The target is a RelE/ParE family toxin from a Chloroflexia bacterium, and the chain shown may be only one domain of it. Toxins of this family are normally held in check by a partner antitoxin.

Target sequence: MSARRIAVELSGAALRDVDGILLHTRRTWGKGQQTVYRAVIYQMLEMLSQHPLAGGPRDDLFPGCRGMQIEQHVIYYYQPNDTTIVVRRILHSRQDASAAVQDPGR

The binder is a nanobody, and residues in both chains are numbered sequentially as shown.

Starting nanobody: QVQLVESGGGSVQAGGSLRLSCAASGSISSIYTMGWFRQAPGKEREGVAALNTRRGTTYYADSVKGRFTVSLDNAKNTVYLQMNSLKPEDTALYYCAAMVRNTTVPPPPEAVDYWGQGTQVTVSA

The two are predicted to dock like this:
């Protein structure tokens, strides 16, 4: 049985969060820093695929939620199963997570 | 609890040079990043240059790279911005900024913990 990394999937909202973060970085500092921060974000997503419990528990937001600090942002994620991480949001660390990260609802 | 005081702004002809200074006082041991932002009328505040006070790493906006240099005098707790080859597009109010969070990337404005009052730089054609 080969060692398998856990798949990391970004929700539609999380994809839009990444796009917004990178656009803001480009406007503030330019394309060079946008490229650097893109790499930083994706390196941390890779790290989560290897260490899904690296983020701290945030069950206060919804059951099973975890948060991982990355520079000025927090990755909010959960595992729906043993082989998958779903990233719900990537928000600035000063944003109110309870307003932005809601129970997925079914 | 941190106070930042800028100086060195003024008017200069295109192609000229200016040096801005920002002296930090108060609880400065907590500062990990110092740097400069600027804002022209009707535009959003943008990053110019920043320096990590522990690692000495410097960061520059694309628009100023090669022309501006940020540096730190630890003995005086003063960050400098040397601005060479100035262009009319560099005309703006320049703000000193400080951040207490240790990061490996330069901050967006929302991450800045302390701002100076700003010093005007005007570059004539």
């Amino acid at each position: 049985m080969s060692a398998r990394r856990i798949a990391v999937e970004l929700s539609g909202a999380a994809l839009r969060d990444v796009d917004g973060i990178l656009l803001h970085t480009r406007r503030t500092w330019g394309k060079g820093q946008q490229t650097v921060y893109r790499a930083v974000i994706y390196q941390m997503l890779e790290m989560l695929s290897q260490h899904p419990l690296a983020g701290g528990p945030r069950d206060d937001l919804f059951p099973g939620c975890r948060g991982m600090q990355i520079e000025q942002h927090v990755i909010y994620y959960y595992q729906p199963n043993d082989t998958t991480i779903v990233v719900r949001r990537i928000l600035h660390s000063r944003q109110d997570a309870s307003a932005a990260v809601q129970d997925p609802g079914r | 609890q941190v106070q930042l005081v800028e100086s060195g702004g003024g008017s200069v002809q295109a192609g000229g040079s200016l040096r801005l200074s920002c002296a930090a006082s108060g609880s400065i041991s907590s500062i990990y990043t110092m740097g400069w932002f600027r804002q022209a009328p009707g535009k959003e505040r943008e990053g110019v240059a920043a320096l990590n006070t522990r690692r000495g790493t410097t960061y520059y906006a694309d628009s100023v790279k090669g022309r501006f240099t940020v540096s730190l005098d630890n003995a005086k707790n003063t960050v400098y911005l040397q601005m060479n080859s100035l262009k009319p597009e560099d005309t703006a109010l320049y703000y000193c900024a400080a951040m207490v969070r240790n990061t490996t990337v330069p901050p967006p404005p929302e991450a800045v913990d302390y701002w100076g009052q700003g010093t005007q730089v005007t570059v004539s054609a």

Every structure and binding result here is the output of a structure prediction model; nothing has been measured.

In the starting model, the nanobody sits on a helical stretch of the toxin around Thr28, Trp29 and Gln33, with Tyr37 further along. Beside it lie Glu71 and Gln72, then His24, His92 and Arg94. Most of the contact comes from the long CDR3 loop, residues 103 to 113. The framework helps: Phe37 and Ala61 rest against the toxin's Trp29, Gly47 pairs backbone to backbone with Thr28, and Asp62 reaches Trp29, Gly30 and Lys31. At the far end of CDR3, Asp113 forms a salt bridge with Arg94.

## Mutant 1: T104A

The first swap falls early in CDR3. In the template, here the starting nanobody, Thr104 hydrogen-bonds to the toxin's Glu71 through both its side chain and its backbone. Alanine keeps a backbone but has no hydroxyl.

T104A is likely, relative to the template, detrimental to binding the target. The model gives no dependable placement for the mutant, so its new contacts can't be read. The probable cause is the missing hydroxyl, which leaves Glu71 without a polar side-chain partner. The template stays as it is.

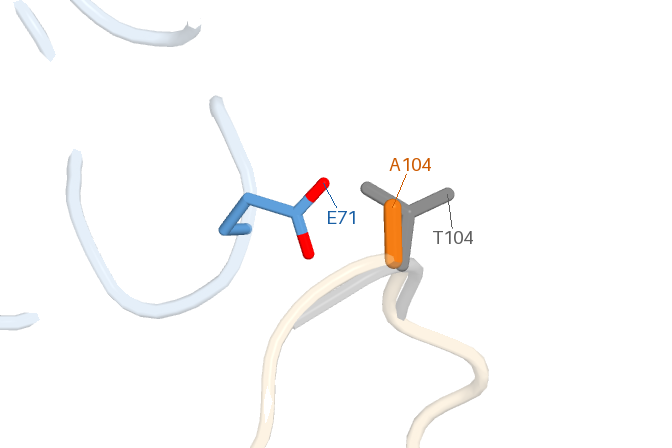
Close-up of T104A, with the old side chain in gray, the new one in orange and the toxin's Glu71 in blue. Throughout, dashed lines are the polar contacts of just the one model drawn; the text follows the consensus of the predictions, so the two can differ.

## Mutant 2: P107N

Pro107 sits in the middle of CDR3, where its backbone hydrogen-bonds to the toxin's Trp29. The swap to asparagine puts a polar amide in place of a compact, nonpolar ring.

The P107N mutant should bind the target less avidly than the template, by the model's reckoning. Again there is no trustworthy pose to inspect. Asparagine's polarity may suit the surroundings of Trp29 poorly, though that is only an inference. Pro107 is kept.

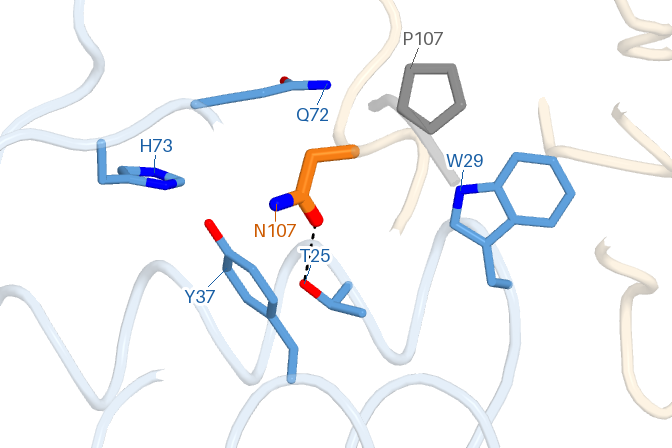
Close-up of P107N, with the toxin's Thr25, Trp29, Tyr37, Gln72 and His73 drawn.

## Mutant 3: A111K

Ala111 lies toward the end of CDR3, against the toxin's Gln72. Lysine is much longer and carries a positive charge.

Honestly, the A111K mutant looks like a step backward in the predictions. Its contacts can't be described, because the model doesn't settle on a binding mode. Charge is a reasonable suspect: the toxin's Arg94 is also positive and close by. Alanine stays at 111.

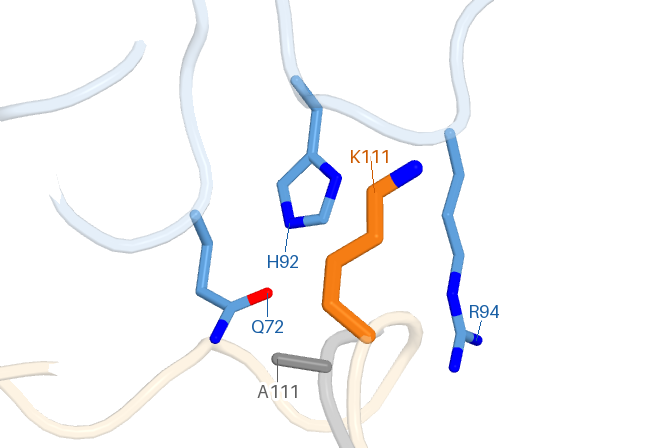
Close-up of A111K, with the toxin's Gln72, His92 and Arg94 drawn.

## Mutant 4: P109Q

Pro109 is another CDR3 proline, resting against the toxin's Thr28. Glutamine replaces the ring with a longer, flexible, polar chain.

Binding-wise, the P109Q variant is predicted to be impaired. The modelled interface is too uncertain to show where glutamine goes. Its extra length and polarity may fit less well beside Thr28 than the compact proline does. The template is still the starting sequence.

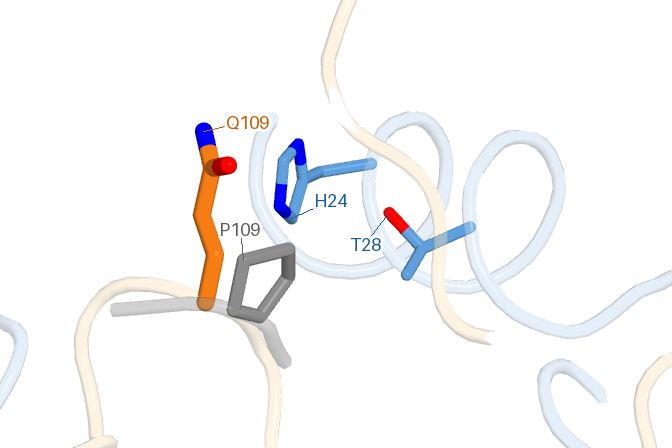
Close-up of P109Q, with the toxin's His24 and Thr28 drawn.

## Mutant 5: P106A

Pro106 lies against the toxin's Trp29 and Gln33. The swap to alanine trims the side chain to a single methyl group.

All told, the P106A variant is predicted to bind the target more strongly. Ala106 still touches Trp29 and Gln33, and its backbone now hydrogen-bonds to Gln33. Elsewhere, Thr103 loses its contact with Glu71 and Pro109 its contact with Thr28, so the gain isn't free. The new backbone bond is the likeliest reason for the improvement. P106A joins the template.

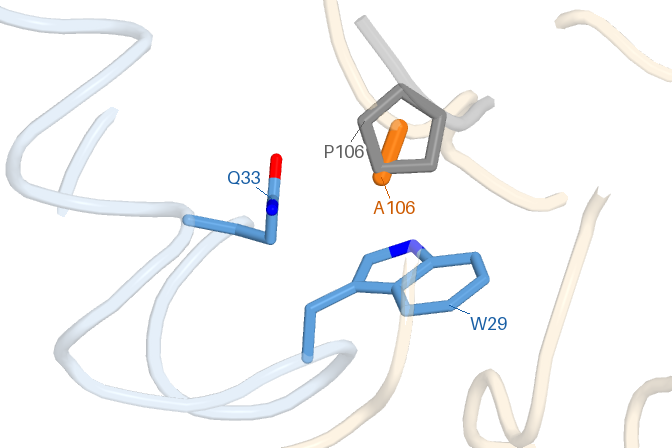
Close-up of P106A, with the toxin's Trp29 and Gln33 drawn.

## Mutant 6: A106L

The same position is swapped again, now from alanine to leucine. The template's Ala106 touches Trp29 and Gln33 and hydrogen-bonds to Gln33 through its backbone. Leucine offers a larger, branched, greasy side chain.

A106L is likely, relative to the template, strongly detrimental to binding the target. No reliable pose emerges, so the contacts don't explain the size of the drop. Ala106 remains.

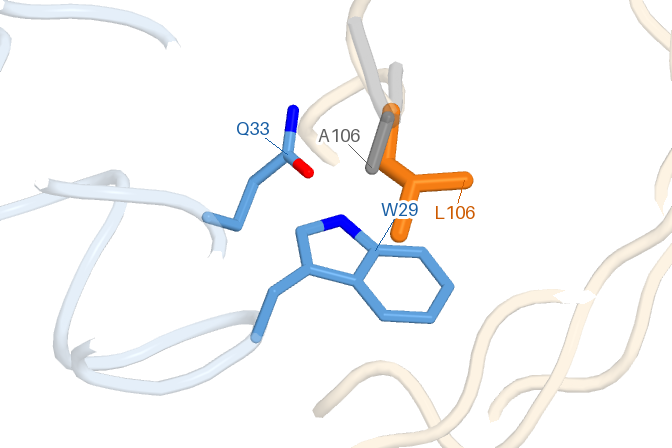
Close-up of A106L, with the toxin's Trp29 and Gln33 drawn.

## Mutant 7: A106M

Methionine is tried at 106 in place of the same alanine, with the same Trp29 and Gln33 contacts at stake. It is about as large as leucine but unbranched and more flexible.

The A106M mutant should bind the target far less avidly than the template, according to the model. Its placement is also unresolved. Taken with leucine, it suggests that added aliphatic bulk isn't useful here, although the structures don't show why. The template is unchanged.

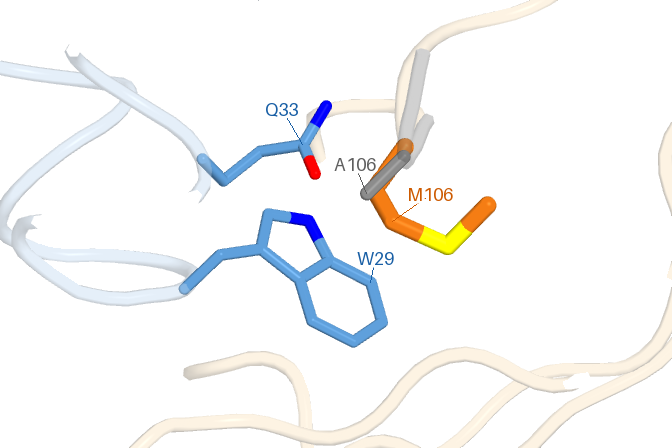
Close-up of A106M, with the toxin's Trp29 and Gln33 drawn.

## Mutant 8: E110L

Glu110 is one of the busiest residues in CDR3. Its side chain hydrogen-bonds to the toxin's His24 and lies against His24 and His92, while its backbone bonds to Arg94. Leucine is similar in size but has neither charge nor hydrogen-bonding groups.

Honestly, the E110L mutant looks like a large step backward in the predictions. The model can't place it with any confidence. Losing the acidic group that faces His24 is the natural explanation. Glu110 is retained.

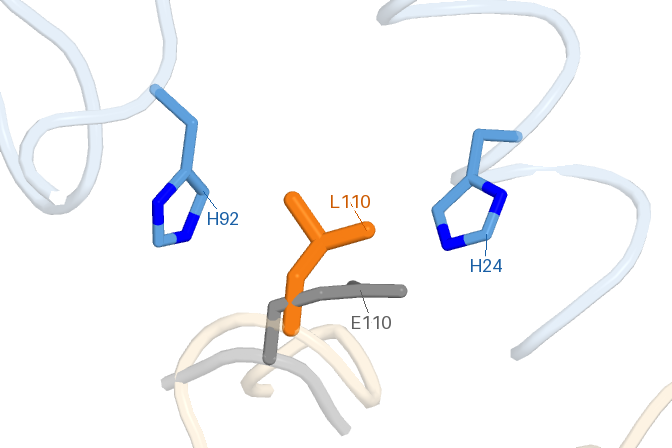
Close-up of E110L, with the toxin's His24 and His92 drawn.

## Mutant 9: P108F

In the template, Pro108 touches only the toxin's Gln72. The swap brings in phenylalanine, a much larger aromatic side chain.

Binding-wise, the P108F variant is predicted to be improved. Phe108 reaches Ile21, His24, Thr25, Tyr37, Gln72 and His73, and its backbone hydrogen-bonds to Gln72. Nearby, Thr103 gains a hydrogen bond to Glu71, the backbone of Ala106 gains one to Gln72, and Pro109 again meets Thr28. The broad contact made by a large nonpolar ring probably accounts for much of the benefit. P108F joins P106A in the template.

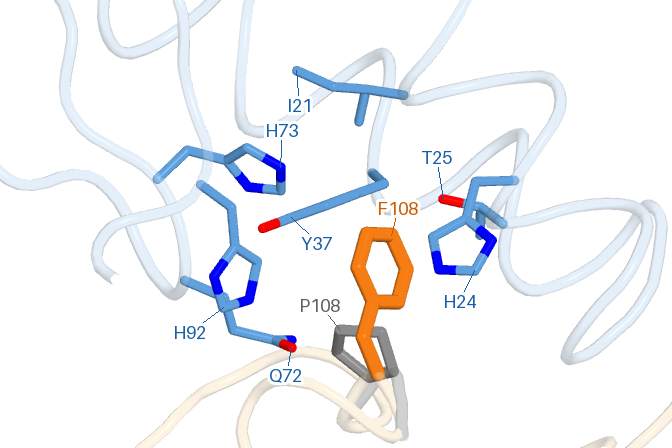
Close-up of P108F, with the toxin's Ile21, His24, Thr25, Tyr37, Gln72, His73 and His92 drawn.

## Mutant 10: A50T

Attention moves to CDR2, where Ala50 only grazes the toxin's Trp29. Threonine is slightly larger and adds a hydroxyl.

All told, the A50T variant is predicted to bind the target much more weakly. The modelled nanobody shifts, and Thr50 has no steady contact with the toxin. Phe37 and Ala61 lose Trp29, and Gly47 loses its backbone pairing with Thr28. There may be little room for a larger residue here. Ala50 stays.

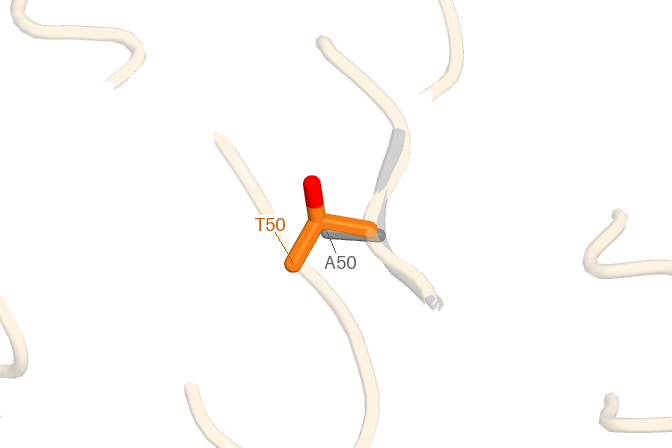
Close-up of A50T with the old binder laid onto the new pose; no target residue is close enough to be drawn.

## Mutant 11: A106S

Back at 106, the template's alanine touches Trp29 and Gln33, and its backbone bonds to both Gln33 and Gln72. Serine is nearly the same size but polar.

A106S is likely, relative to the template, strongly detrimental to binding the target. The model offers no dependable pose. A hydroxyl may be poorly suited to a spot beside Trp29, but so large a drop from so small a change remains largely unexplained. Alanine is kept.

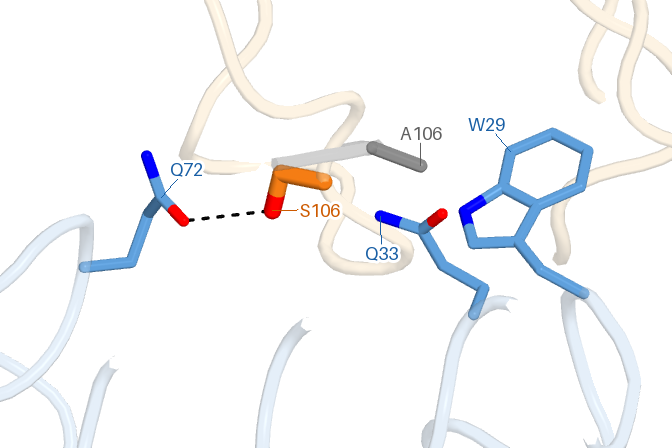
Close-up of A106S, with the toxin's Trp29, Gln33 and Gln72 drawn.

## Mutant 12: A106H

Histidine now replaces Ala106, with the same Trp29, Gln33 and Gln72 contacts at stake. It brings a ring, but a polar one.

The A106H mutant should bind the target far less avidly than the template, the model suggests. The nanobody adopts a different pose, in which His106 has only a marginal contact with the toxin's Leu15. The original contacts of residue 106 are gone, and polarity may again be the problem. The template doesn't change.

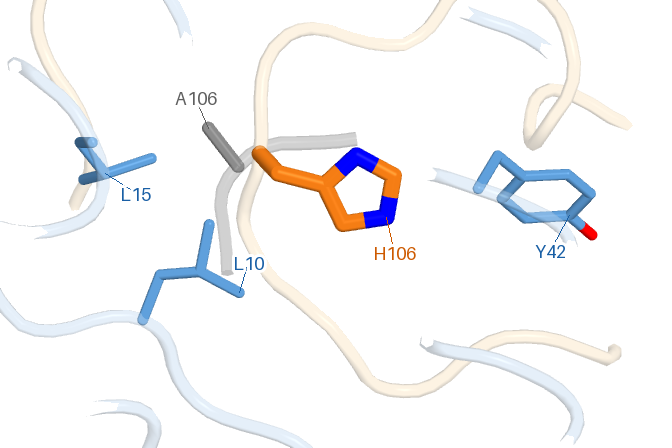
Close-up of A106H with the old binder laid onto the new pose, and the toxin's Leu10, Leu15 and Tyr42 drawn.

## Mutant 13: Y59F

Tyr59, at the edge of CDR2, makes only slight contact with the toxin's Trp29 and Gln33. Phenylalanine keeps the ring and drops the hydroxyl.

Honestly, the Y59F mutant looks like a wash in the predictions. Phe59 sits much as the tyrosine did, and Val105 picks up a contact with Val40. The hydroxyl evidently matters little in the model, which fits its peripheral place. Tyr59 stays in the template.

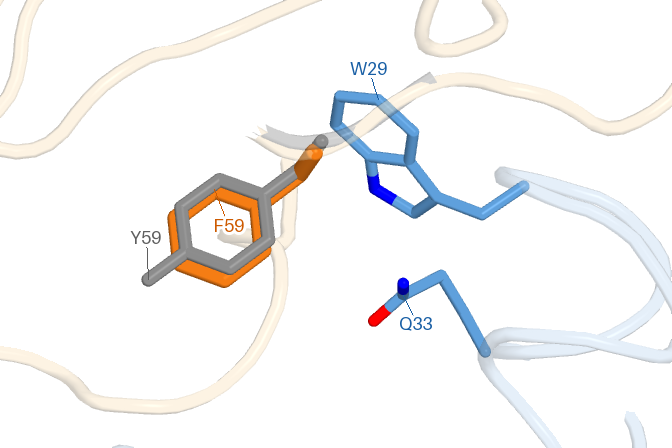
Close-up of Y59F, with the toxin's Trp29 and Gln33 drawn.

## Mutant 14: A50L

Ala50, still only skimming Trp29, is swapped for leucine, which is larger and fully nonpolar.

Binding-wise, the A50L variant is predicted to be impaired. Leu50 does make firm contact with Trp29, but Pro107 loses its own contact with that residue and Phe108 loses Tyr37. The larger side chain probably crowds CDR3, so the local gain costs more than it brings. Ala50 is retained.

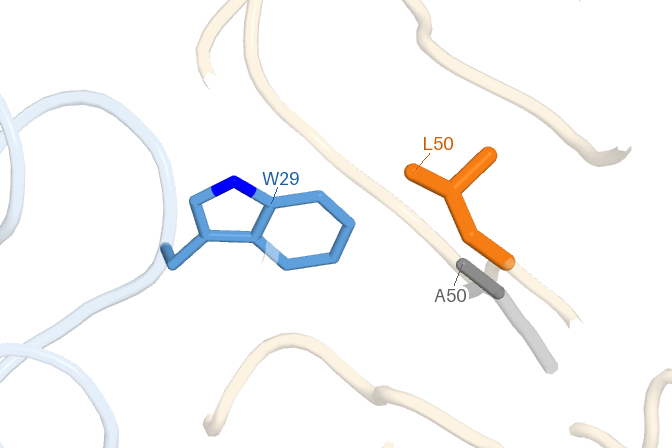
Close-up of A50L, with the toxin's Trp29 drawn.

## Mutant 15: A111S

In the template, Ala111 touches Gln72 and its backbone hydrogen-bonds to Arg94. Serine adds a small, uncharged hydroxyl.

All told, the A111S variant is predicted to bind the target more strongly. Ser111 hydrogen-bonds to Gln72 and His92 and still rests against Gln72, though its backbone bond to Arg94 is no longer seen. Thr103 trades its hydrogen bond to Glu71 for simple contact. A small polar group with polar neighbors is the likely reason. A111S enters the template.

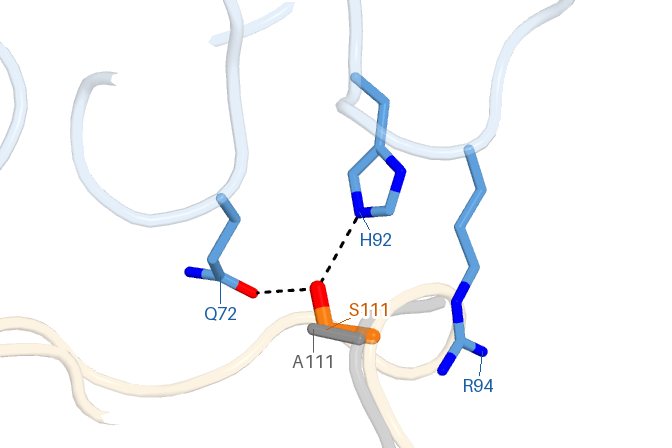
Close-up of A111S, with the toxin's Gln72, His92 and Arg94 drawn.

## Mutant 16: A106F

Phenylalanine now takes the place of Ala106, which touches Trp29 and Gln33 and bonds through its backbone to Gln33 and Gln72.

A106F is likely, relative to the template, neutral for binding the target. Phe106 touches Thr25, Trp29, Gln33 and Tyr37 but keeps only the backbone bond to Gln72. Glu46, Tyr60 and Arg101 gain contacts with Thr28, Gln33 and Glu71, while Thr103 loses Glu71 and Phe108 loses Ile21. A nonpolar aromatic ring beside Trp29 and Tyr37 may offset what the swap gives up. With no clear gain, alanine stays.

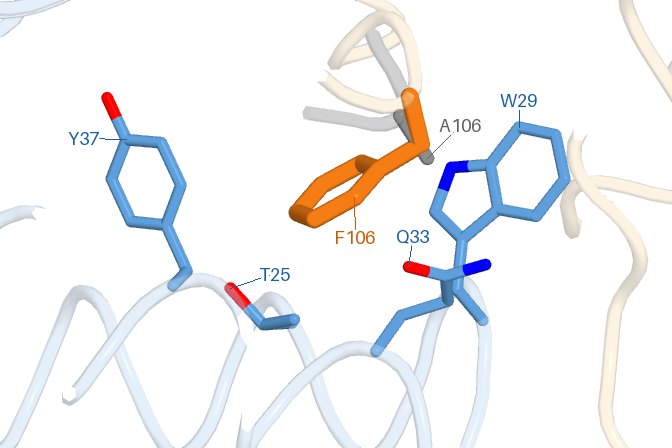
Close-up of A106F, with the toxin's Thr25, Trp29, Gln33 and Tyr37 drawn.

## Mutant 17: E110I

The last swap returns to Glu110, which still bonds to His24, lies against His24 and His92, and holds Arg94 through its backbone. Isoleucine is nonpolar and branched.

The E110I mutant should bind the target far less avidly than the template, in the model's view. No reliable pose is found. As with leucine, the likely reason is the loss of the acid. Glu110 stays.

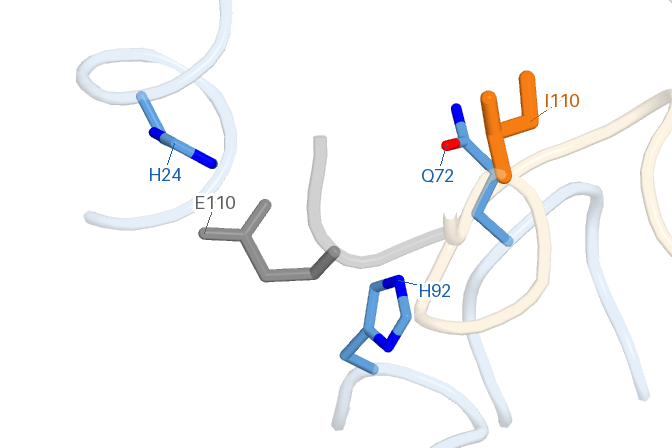
Close-up of E110I laid onto the earlier design's pose, with the toxin's His24, Gln72 and His92 drawn.

## What this target wants from a binder

The best design overall is the template after A111S, which carries P106A/P108F/A111S. It is predicted to bind much better than the starting nanobody, through an interface modelled with moderate confidence.

Final nanobody: QVQLVESGGGSVQAGGSLRLSCAASGSISSIYTMGWFRQAPGKEREGVAALNTRRGTTYYADSVKGRFTVSLDNAKNTVYLQMNSLKPEDTALYYCAAMVRNTTVAPFPESVDYWGQGTQVTVSA

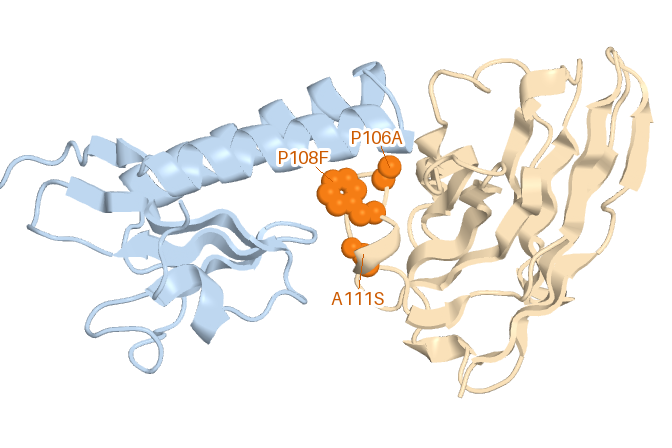
The whole final complex, with the target in pale blue, the binder in pale orange and the side chains that differ from the start as orange spheres.

The predictions favor a CDR3 that covers the toxin's Trp29 and reaches across to Gln72 and His24. Position 108 carries much of this and wants a large aromatic side chain; phenylalanine is the only replacement tried. Position 106 favors alanine. Phenylalanine is tolerated, whereas leucine, methionine, serine and histidine all look much worse, so neither size nor polarity alone settles the matter.

Position 110 needs its acid facing His24, since both greasy replacements fail badly in the model. Position 104 favors threonine, whose hydroxyl meets Glu71. Position 111 favors a small polar residue near Gln72 and His92, and lysine is best avoided so close to Arg94. Prolines at 107 and 109 look better than the single polar replacement tried at each.

Outside CDR3, position 50 should stay small, because threonine and leucine both disturb contacts elsewhere. Position 59 can lose its hydroxyl at no predicted cost. Asp62 and Asp113 also make polar contacts in the final model, with Asp113 pairing with Arg94, but neither was varied, so their importance is untested.